User: The target is a Coenzyme Q-binding protein COQ10 START domain-containing protein: MPKIVLETHVEAPIELVFDLARSIDLHQNSLKHTYEKAIAGRITGLVEEGETVTWQATHFGIKQQLTSLITEVQPHHFFADEMVSGAFKRFRHEHHFISSSNGTMIMKDVFDYDSPLGIIGKIADSLFLKKYMSQLLEHRNAILKKTAEGEDWKSINGMCASYSN

The starting design is a 70-residue minibinder: DMFKKFEKLLDPDQRKEFQDLQGQYDRLWAARMAGDEEKTPKLFEKFEKDFDGFFERHRDKLEEFYRLNQ

Folding the sequences together gives this model.
């Protein structure tokens, strides 16, 4: 029911941004304030279609685990992950990569989820949970943008030696 | 935004309570981002208590908001 849609303008090659968005290592580094760690499934490198990742993180003082499955990958254009188990009733996160002009591109996130409560309480949780999830995604995207536009991507495991465009 | 829409259903005192909750959330987020391990648990405990209390006391407003925003 709640849907978060974010668009981030990135001045970097689309292939670089696509790879950074699939990076387990960048994700962990961008969400250090939640102590997020990949603990099972793929724990480093770039996620591929059909793989799972189990994340352990602390949100509002509560340690939680979430397992997602990479359900679809269209190289340099799209990938999606969906919850297999975790605190949500359901979620699907779509990652769209759209070419733009002059060495820029648009990374679009569509995060669609159902609250774990599912009845009366879900609106209250949705108000603050939506704000919280939006802030997390915005923060992650700001870090990804900064990494893509600078030199830091070169040290991330699984990245290509160079990206053209 | 959704916070503004919800506030329209509240009387002035309820609105001040809700605005206090929003301020508590913002302080909690800021403390979390700063890595303040001393303040974060205290702010979370207060926010959780006041959040639960507010929506328990005003469940009818929450239900009305849900119906209006389907």
């Amino acid at each position: 029911m709640p849907k978060i849609v974010l668009e981030t303008h990135v001045e970097a090659p689309i292939e670089l941004v696509f790879d950074l968005a699939r990076s387990i290592d960048l994700h962990q580094n961008s969400l250090k304030h939640t102590y997020e760690k990949a603990i099972a499934g793929r724990i480093t490198g770039l996620v591929e279609e059909g793989e799972t990742v189990t994340w352990q993180a602390t949100h509002f003082g509560i340690k939680q685990q979430l397992t997602s499955l990479i359900t679809e990958v269209q190289p340099h254009h799209f990938f999606a992950d969906e919850m297999v188990s975790g605190a949500f009733k359901r979620f699907r996160h779509e990652h769209h990569f759209i070419s733009s002009s002059n060495g820029t591109m648009i990374m679009k996130d569509v995060f669609d989820y159902d609250s774990p409560l599912g009845i009366i309480g879900k609106i209250a949780d949705s108000l603050f949970l939506k704000k919280y999830m939006s802030q997390l995604l915005e923060h992650r995207n700001a870090i990804l943008k900064k990494t893509a536009e600078g030199e830091d991507w070169k040290s991330i495991n699984g990245m290509c030696a160079s990206y053209s465009n | 935004d959704m916070f503004k829409k919800f506030e329209k259903l509240l009387d002035p005192d309820q609105r001040k309570e809700f605005q206090d909750l929003q301020g508590q959330y913002d302080r909690l987020w800021a403390a979390r981002m700063a890595g303040d391990e001393e303040k974060t648990p205290k702010l979370f405990e207060k926010f959780e208590k006041d959040f639960d209390g507010f929506f328990e006391r005003h469940r009818d407003k929450l239900e009305e908001f849900y119906r209006l925003n389907q």

Where do they meet?

Reply: The binder's four helices cover a helical stretch of the target that includes Leu127, Phe128, Lys131, Tyr132 and Gln135, and reach target loops bearing His33, Tyr35 and Phe60. All structures and binding outcomes here are computed predictions, not experimental measurements.

User: What does G35E do to the binder?

Reply: It is predicted to be neutral, so the starting design remains the parent, the best so far. Gly35, in a binder loop, has no steady target contact, and glutamate only brushes the target's Lys32.

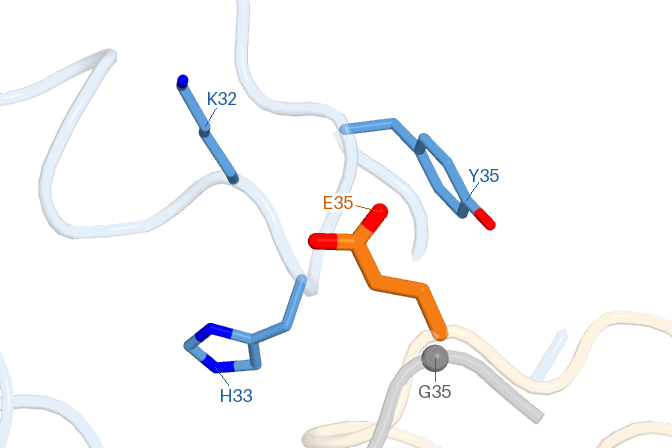
G35E near target Lys32, His33 and Tyr35, with the old side chain gray, the new one orange and target residues blue. In every panel, a dashed line is a polar contact in that particular model; a bond that most other predictions lack is treated as absent in the text.

User: And F6L with E63D?

Reply: The pair gives a large predicted loss. In the parent, Phe6 of helix 1 grazes target Leu127, and Glu63 of helix 4 rests on target Ile120. Both side chains shrink, but the mutant has no reliable pose, and neither substitution can be blamed alone.

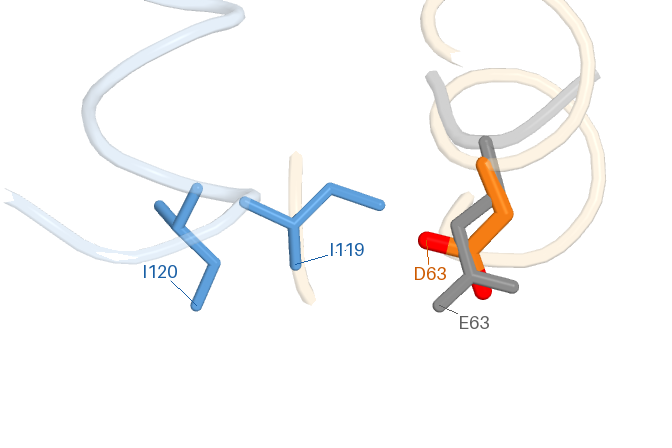
E63D beside target Ile119 and Ile120.

User: What about F3S with L28F?

Reply: Predicted affinity decreases sharply. The binder's Phe3 lies against target Leu127, Phe128 and Lys131, while its Leu28 meets target Phe60. Serine may strip away hydrophobic cover, or phenylalanine may crowd the loop; the modelled complex is too uncertain to say.

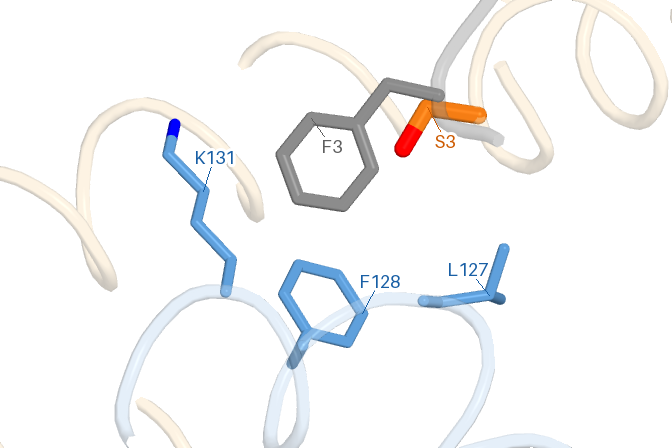
F3S with target Leu127, Phe128 and Lys131.

User: How does Y25F fare?

Reply: It underperforms in silico. Tyr25, on binder helix 2, nestles among target Phe128, Lys131, Tyr132 and Gln135, hydrogen bonding to Gln135 and the Tyr132 backbone. The mutant cannot be placed with confidence, but it lacks only the hydroxyl, which suggests that hydrogen bonding matters here.

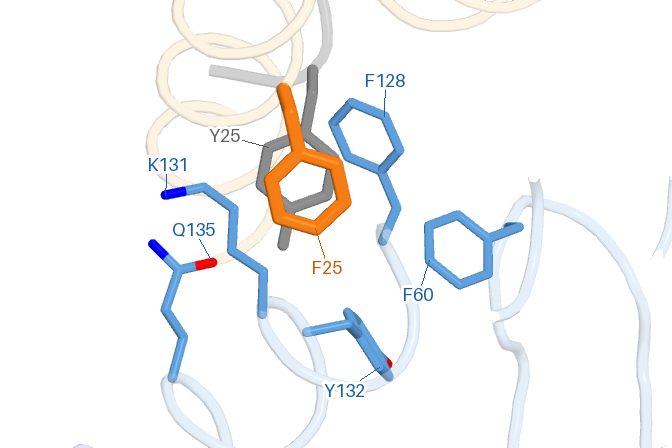
Y25F among target Phe128, Lys131, Tyr132 and Gln135.

User: What happens with W29M?

Reply: It is predicted to be strongly deleterious. One turn along helix 2, Trp29 presses against target Tyr132, Gln135 and Leu136. No dependable pose emerges with methionine, whose slim, flexible chain probably cannot replace the broad indole ring.

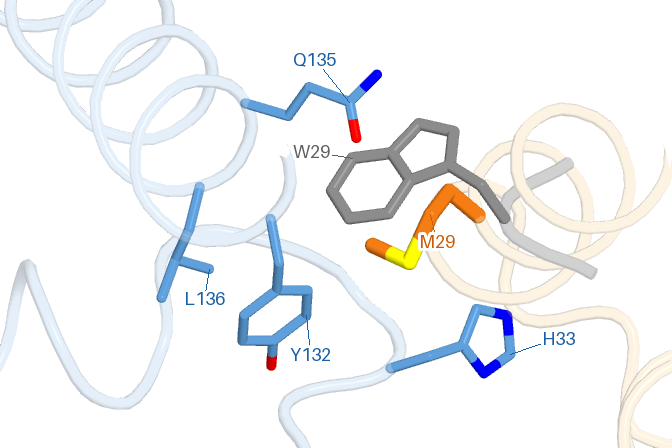
W29M with target His33, Tyr132, Gln135 and Leu136.

User: And W29K together with F51Y?

Reply: This mutant underperforms badly in silico, and its placement is uncertain. Lysine puts a charge where the indole sits, while tyrosine adds a hydroxyl where Phe51, on binder helix 3, meets target Ala124 and Phe128. Either could upset nonpolar packing.

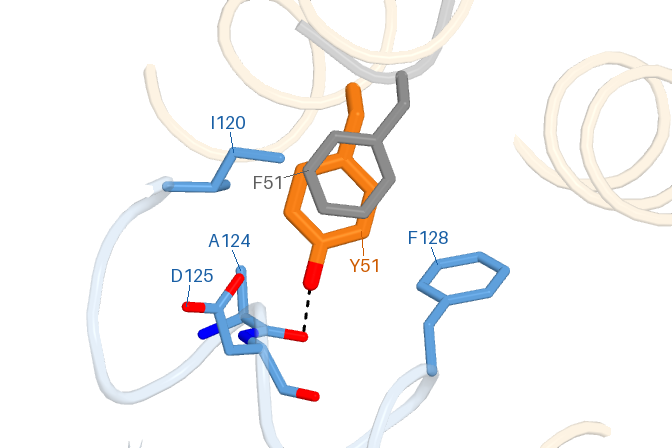
F51Y near target Ile120, Ala124, Asp125 and Phe128.

User: What does F3V do?

Reply: Predicted affinity is about unchanged, and the parent stays. Valine gives up the ring's packing and only skims target Leu127. The binder's Phe6 and Gln22 settle onto target Leu127 and Phe128 respectively, which may compensate.

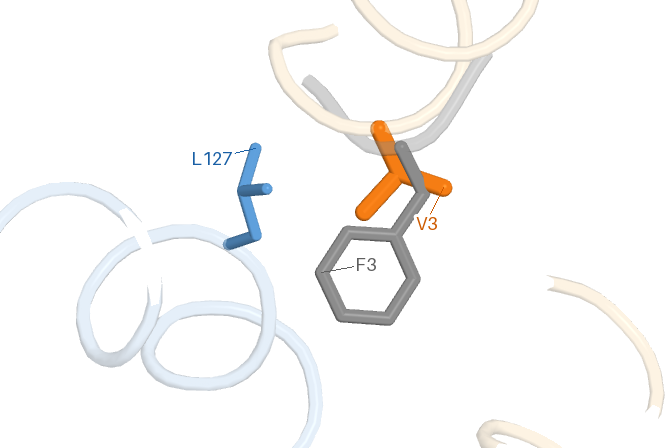
F3V by target Leu127, with the old binder laid onto the new pose.

User: How about Y25L?

Reply: The predicted loss is large, with no trustworthy pose. Leucine has neither the hydroxyl that bonds to target Gln135 nor the ring that lies against Phe128 and Tyr132. Since phenylalanine costs less, the ring seems to contribute in its own right.

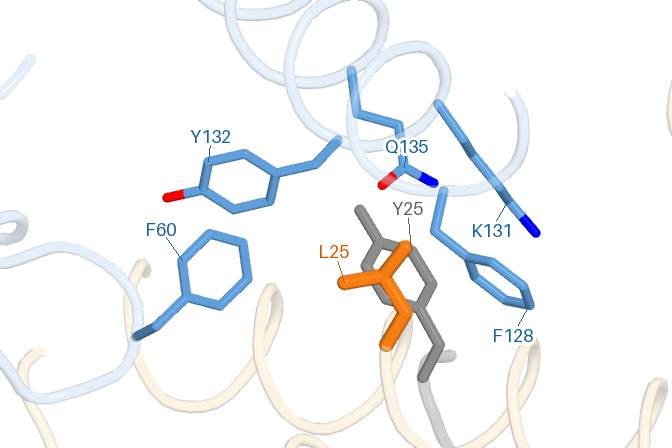
Y25L among target Phe128, Lys131, Tyr132 and Gln135.

User: And M33F?

Reply: Predicted affinity decreases steeply. Met33, late in binder helix 2, touches target His33 and His139. A rigid ring may not fit where flexible methionine does, though the mutant's contacts are unresolved.

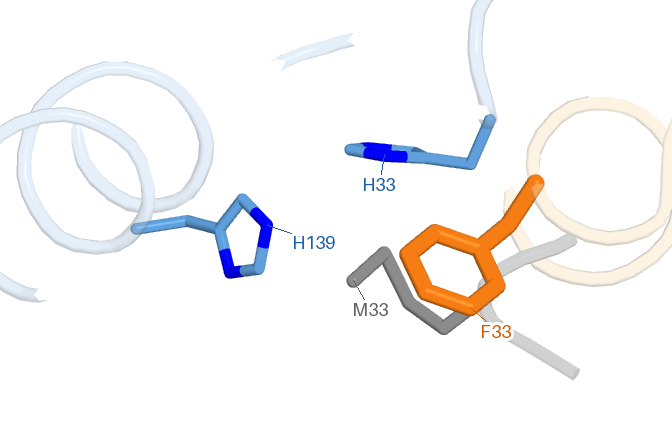
M33F beside target His33 and His139.

User: What comes of F3M?

Reply: It performs on a par with the parent in silico and is not kept. Methionine holds on to target Phe128 but not Leu127 or Lys131. As with valine, the binder's Phe6 and Gln22 gain packing, perhaps making up the difference.

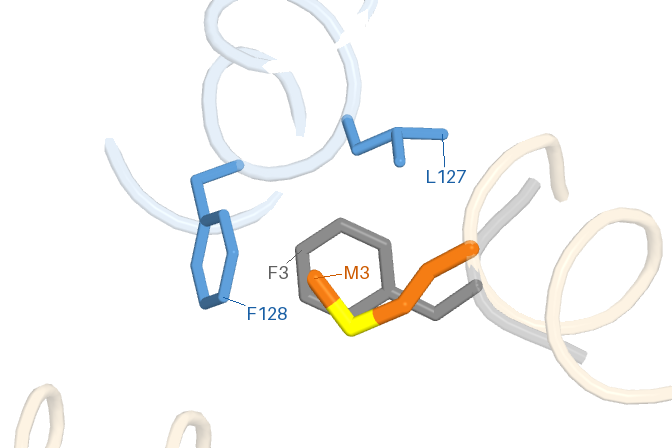
F3M by target Leu127 and Phe128, with the old binder laid onto the new pose.

User: What about Q22W?

Reply: It brings a large predicted loss. Gln22, on binder helix 2, only lightly touches target Phe128. Tryptophan offers more hydrophobic surface but may find no room; without a credible pose, that remains a guess.

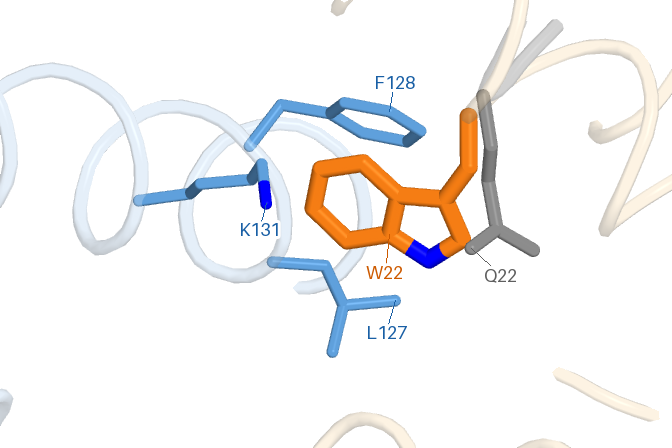
Q22W near target Leu127, Phe128 and Lys131.

User: And F3Y?

Reply: This substitution is predicted to be deleterious, and it leaves the binder's position in doubt. Given that valine and methionine are tolerated, the added hydroxyl may be too polar or too bulky beside target Leu127 and Phe128.

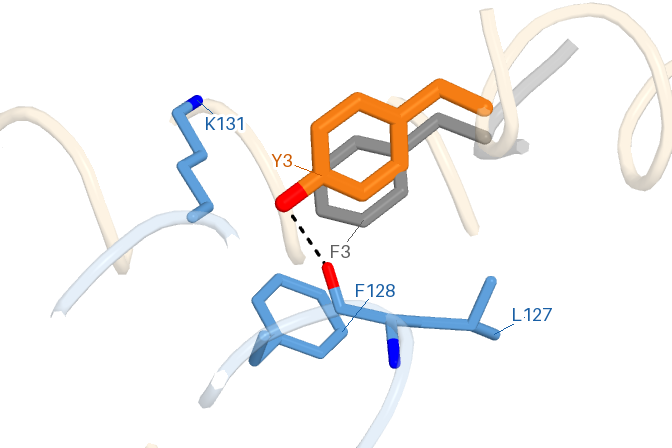
F3Y with target Leu127, Phe128 and Lys131.

User: How does M2D fare?

Reply: Predicted affinity increases, and this mutant becomes the parent. Met2, on binder helix 1, leans on target Leu127, whereas aspartate forms a salt bridge with target Lys130. The binder's Phe6 and Phe18 now cover Leu127, so the charge pair plausibly comes at little cost, although its Met33 lets go of target His33 and its Glu63 of target Ile120.

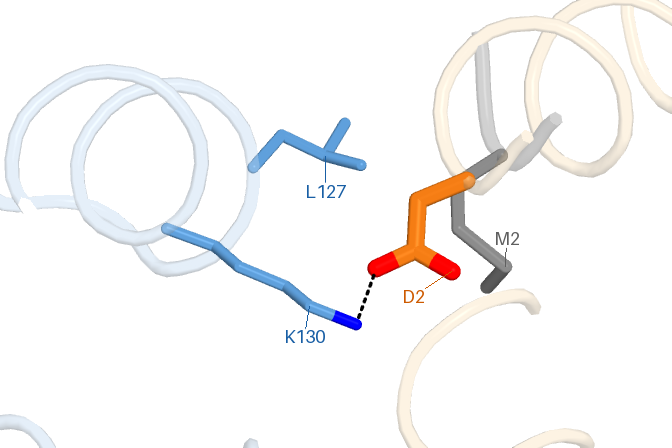
M2D beside target Leu127 and Lys130.

User: What does W29N do on that parent?

Reply: It underperforms by a wide margin in silico and yields no convincing pose. Small, polar asparagine presumably cannot span target Tyr132, Gln135 and Leu136 as tryptophan does, in keeping with the other replacements here.

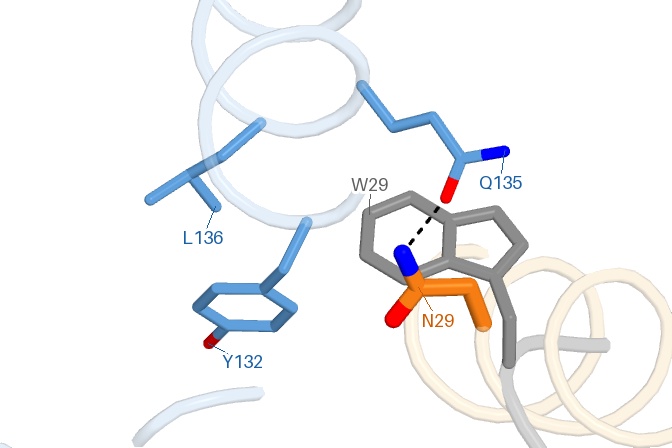
W29N with target Tyr132, Gln135 and Leu136.

User: And R32Q?

Reply: It gives a large predicted gain and joins M2D in the parent. Arg32, on binder helix 2, contacts target Thr34 and Tyr132, hydrogen bonding to Tyr132 and the Thr58 backbone. Glutamine keeps the Tyr132 bond, and both lies against target Phe60 and bonds to its backbone. The binder's Phe44 also reaches target Ile62. The shorter, neutral amide may let this target loop sit more snugly.

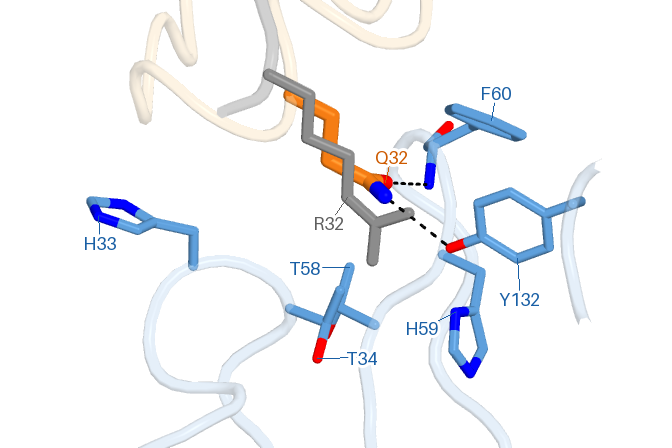
R32Q among target Thr34, Thr58, Phe60 and Tyr132.

User: What happens with E63M?

Reply: Predicted affinity decreases. In this parent, Glu63 again rests on target Ile120, while methionine makes only glancing contact with Ile120 and Ile123. Greater hydrophobicity apparently buys no better packing here.

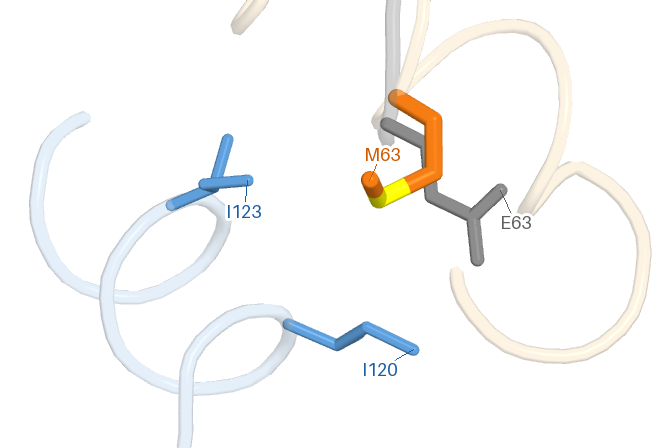
E63M near target Ile120 and Ile123.

User: How about G35E with F51S?

Reply: The pair outperforms the parent in silico, and both are carried forward. Where glycine grazes target His33, Glu35 lies against His33 and Tyr35. Ser51 abandons the ring's contacts with target Ala124, Asp125 and Phe128, but the binder's Phe55 takes up Phe128 and its Met33 regains His33. Binder Asp26 loses its salt bridge to target Lys131, and helix 4 loses packing on target Ile120. G35E alone is neutral on the starting design, but the parent now differs, so neither substitution can take the credit.

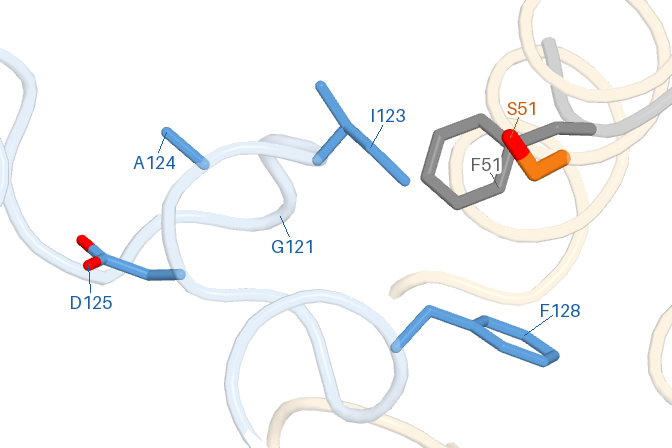
F51S near target Ala124, Asp125 and Phe128.

User: What does F44K do?

Reply: The result is a predicted loss. Phe44, on binder helix 3, touches target Phe60 and Ile62, and lysine retains only Phe60. A charged chain likely suits this nonpolar patch less well, even though binder Glu35 gains a hydrogen bond to target Tyr35.

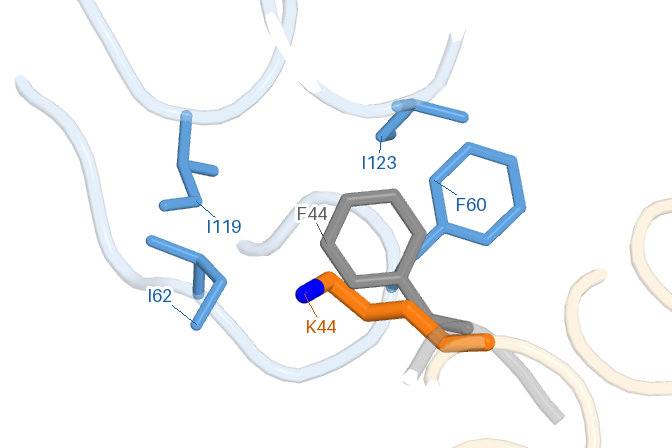
F44K with target Phe60, Ile62, Ile119 and Ile123.

User: And F3L?

Reply: It is predicted to be neutral, so Phe3 stays. Leucine reaches the same target residues, Leu127, Phe128 and Lys131, although binder Leu21 slips off Phe128. An aromatic ring appears dispensable at this position.

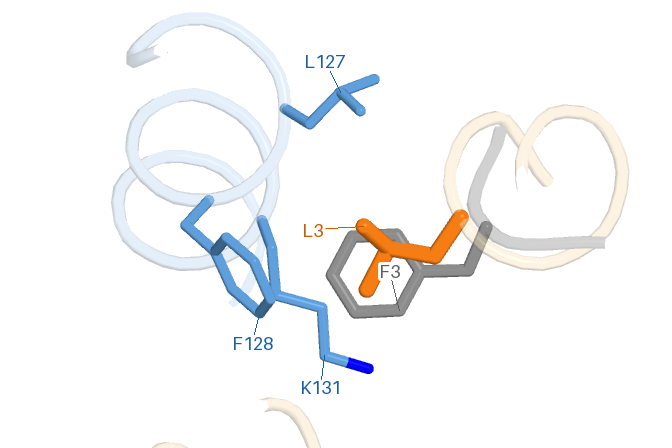
F3L beside target Leu127, Phe128 and Lys131.

User: Which design is best overall?

Reply: The one carrying M2D, R32Q, G35E and F51S, with a confidently modelled interface and a large predicted gain over the start: DDFKKFEKLLDPDQRKEFQDLQGQYDRLWAAQMAEDEEKTPKLFEKFEKDSDGFFERHRDKLEEFYRLNQ

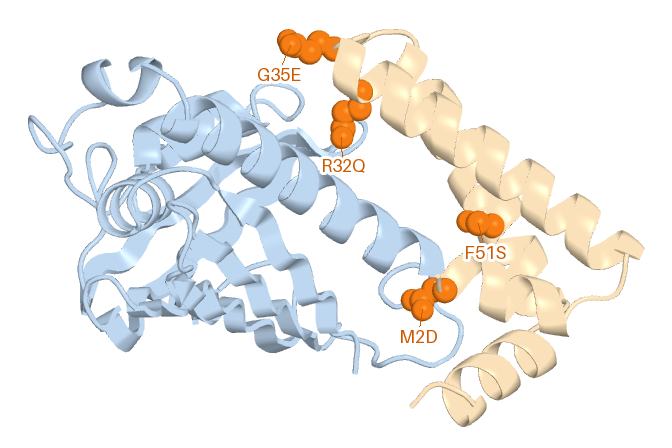
The final complex, target pale blue and binder pale orange, with side chains that differ from the start as orange spheres.

User: What does this target want from a binder?

Reply: The predictions favor an interface built on binder helix 2: Tyr25, with both ring and hydroxyl, and the broad Trp29 against the target helix from Phe128 to Leu136. At the target's Phe60 loop, they favor a neutral, hydrogen-bonding Gln32 and a hydrophobic Phe44. On helix 1, they prefer Asp2 opposite target Lys130 and a nonpolar residue at position 3, where phenylalanine, leucine, methionine and valine perform similarly. Glu35 and Ser51 are supported only as a pair.

They argue against replacing the binder's Tyr25 or Trp29, and against tryptophan at 22, phenylalanine at 33, tyrosine at 3, lysine at 44 and methionine at 63. Around the aromatic core, well-matched polar side chains appear to do more for predicted affinity than added hydrophobic bulk.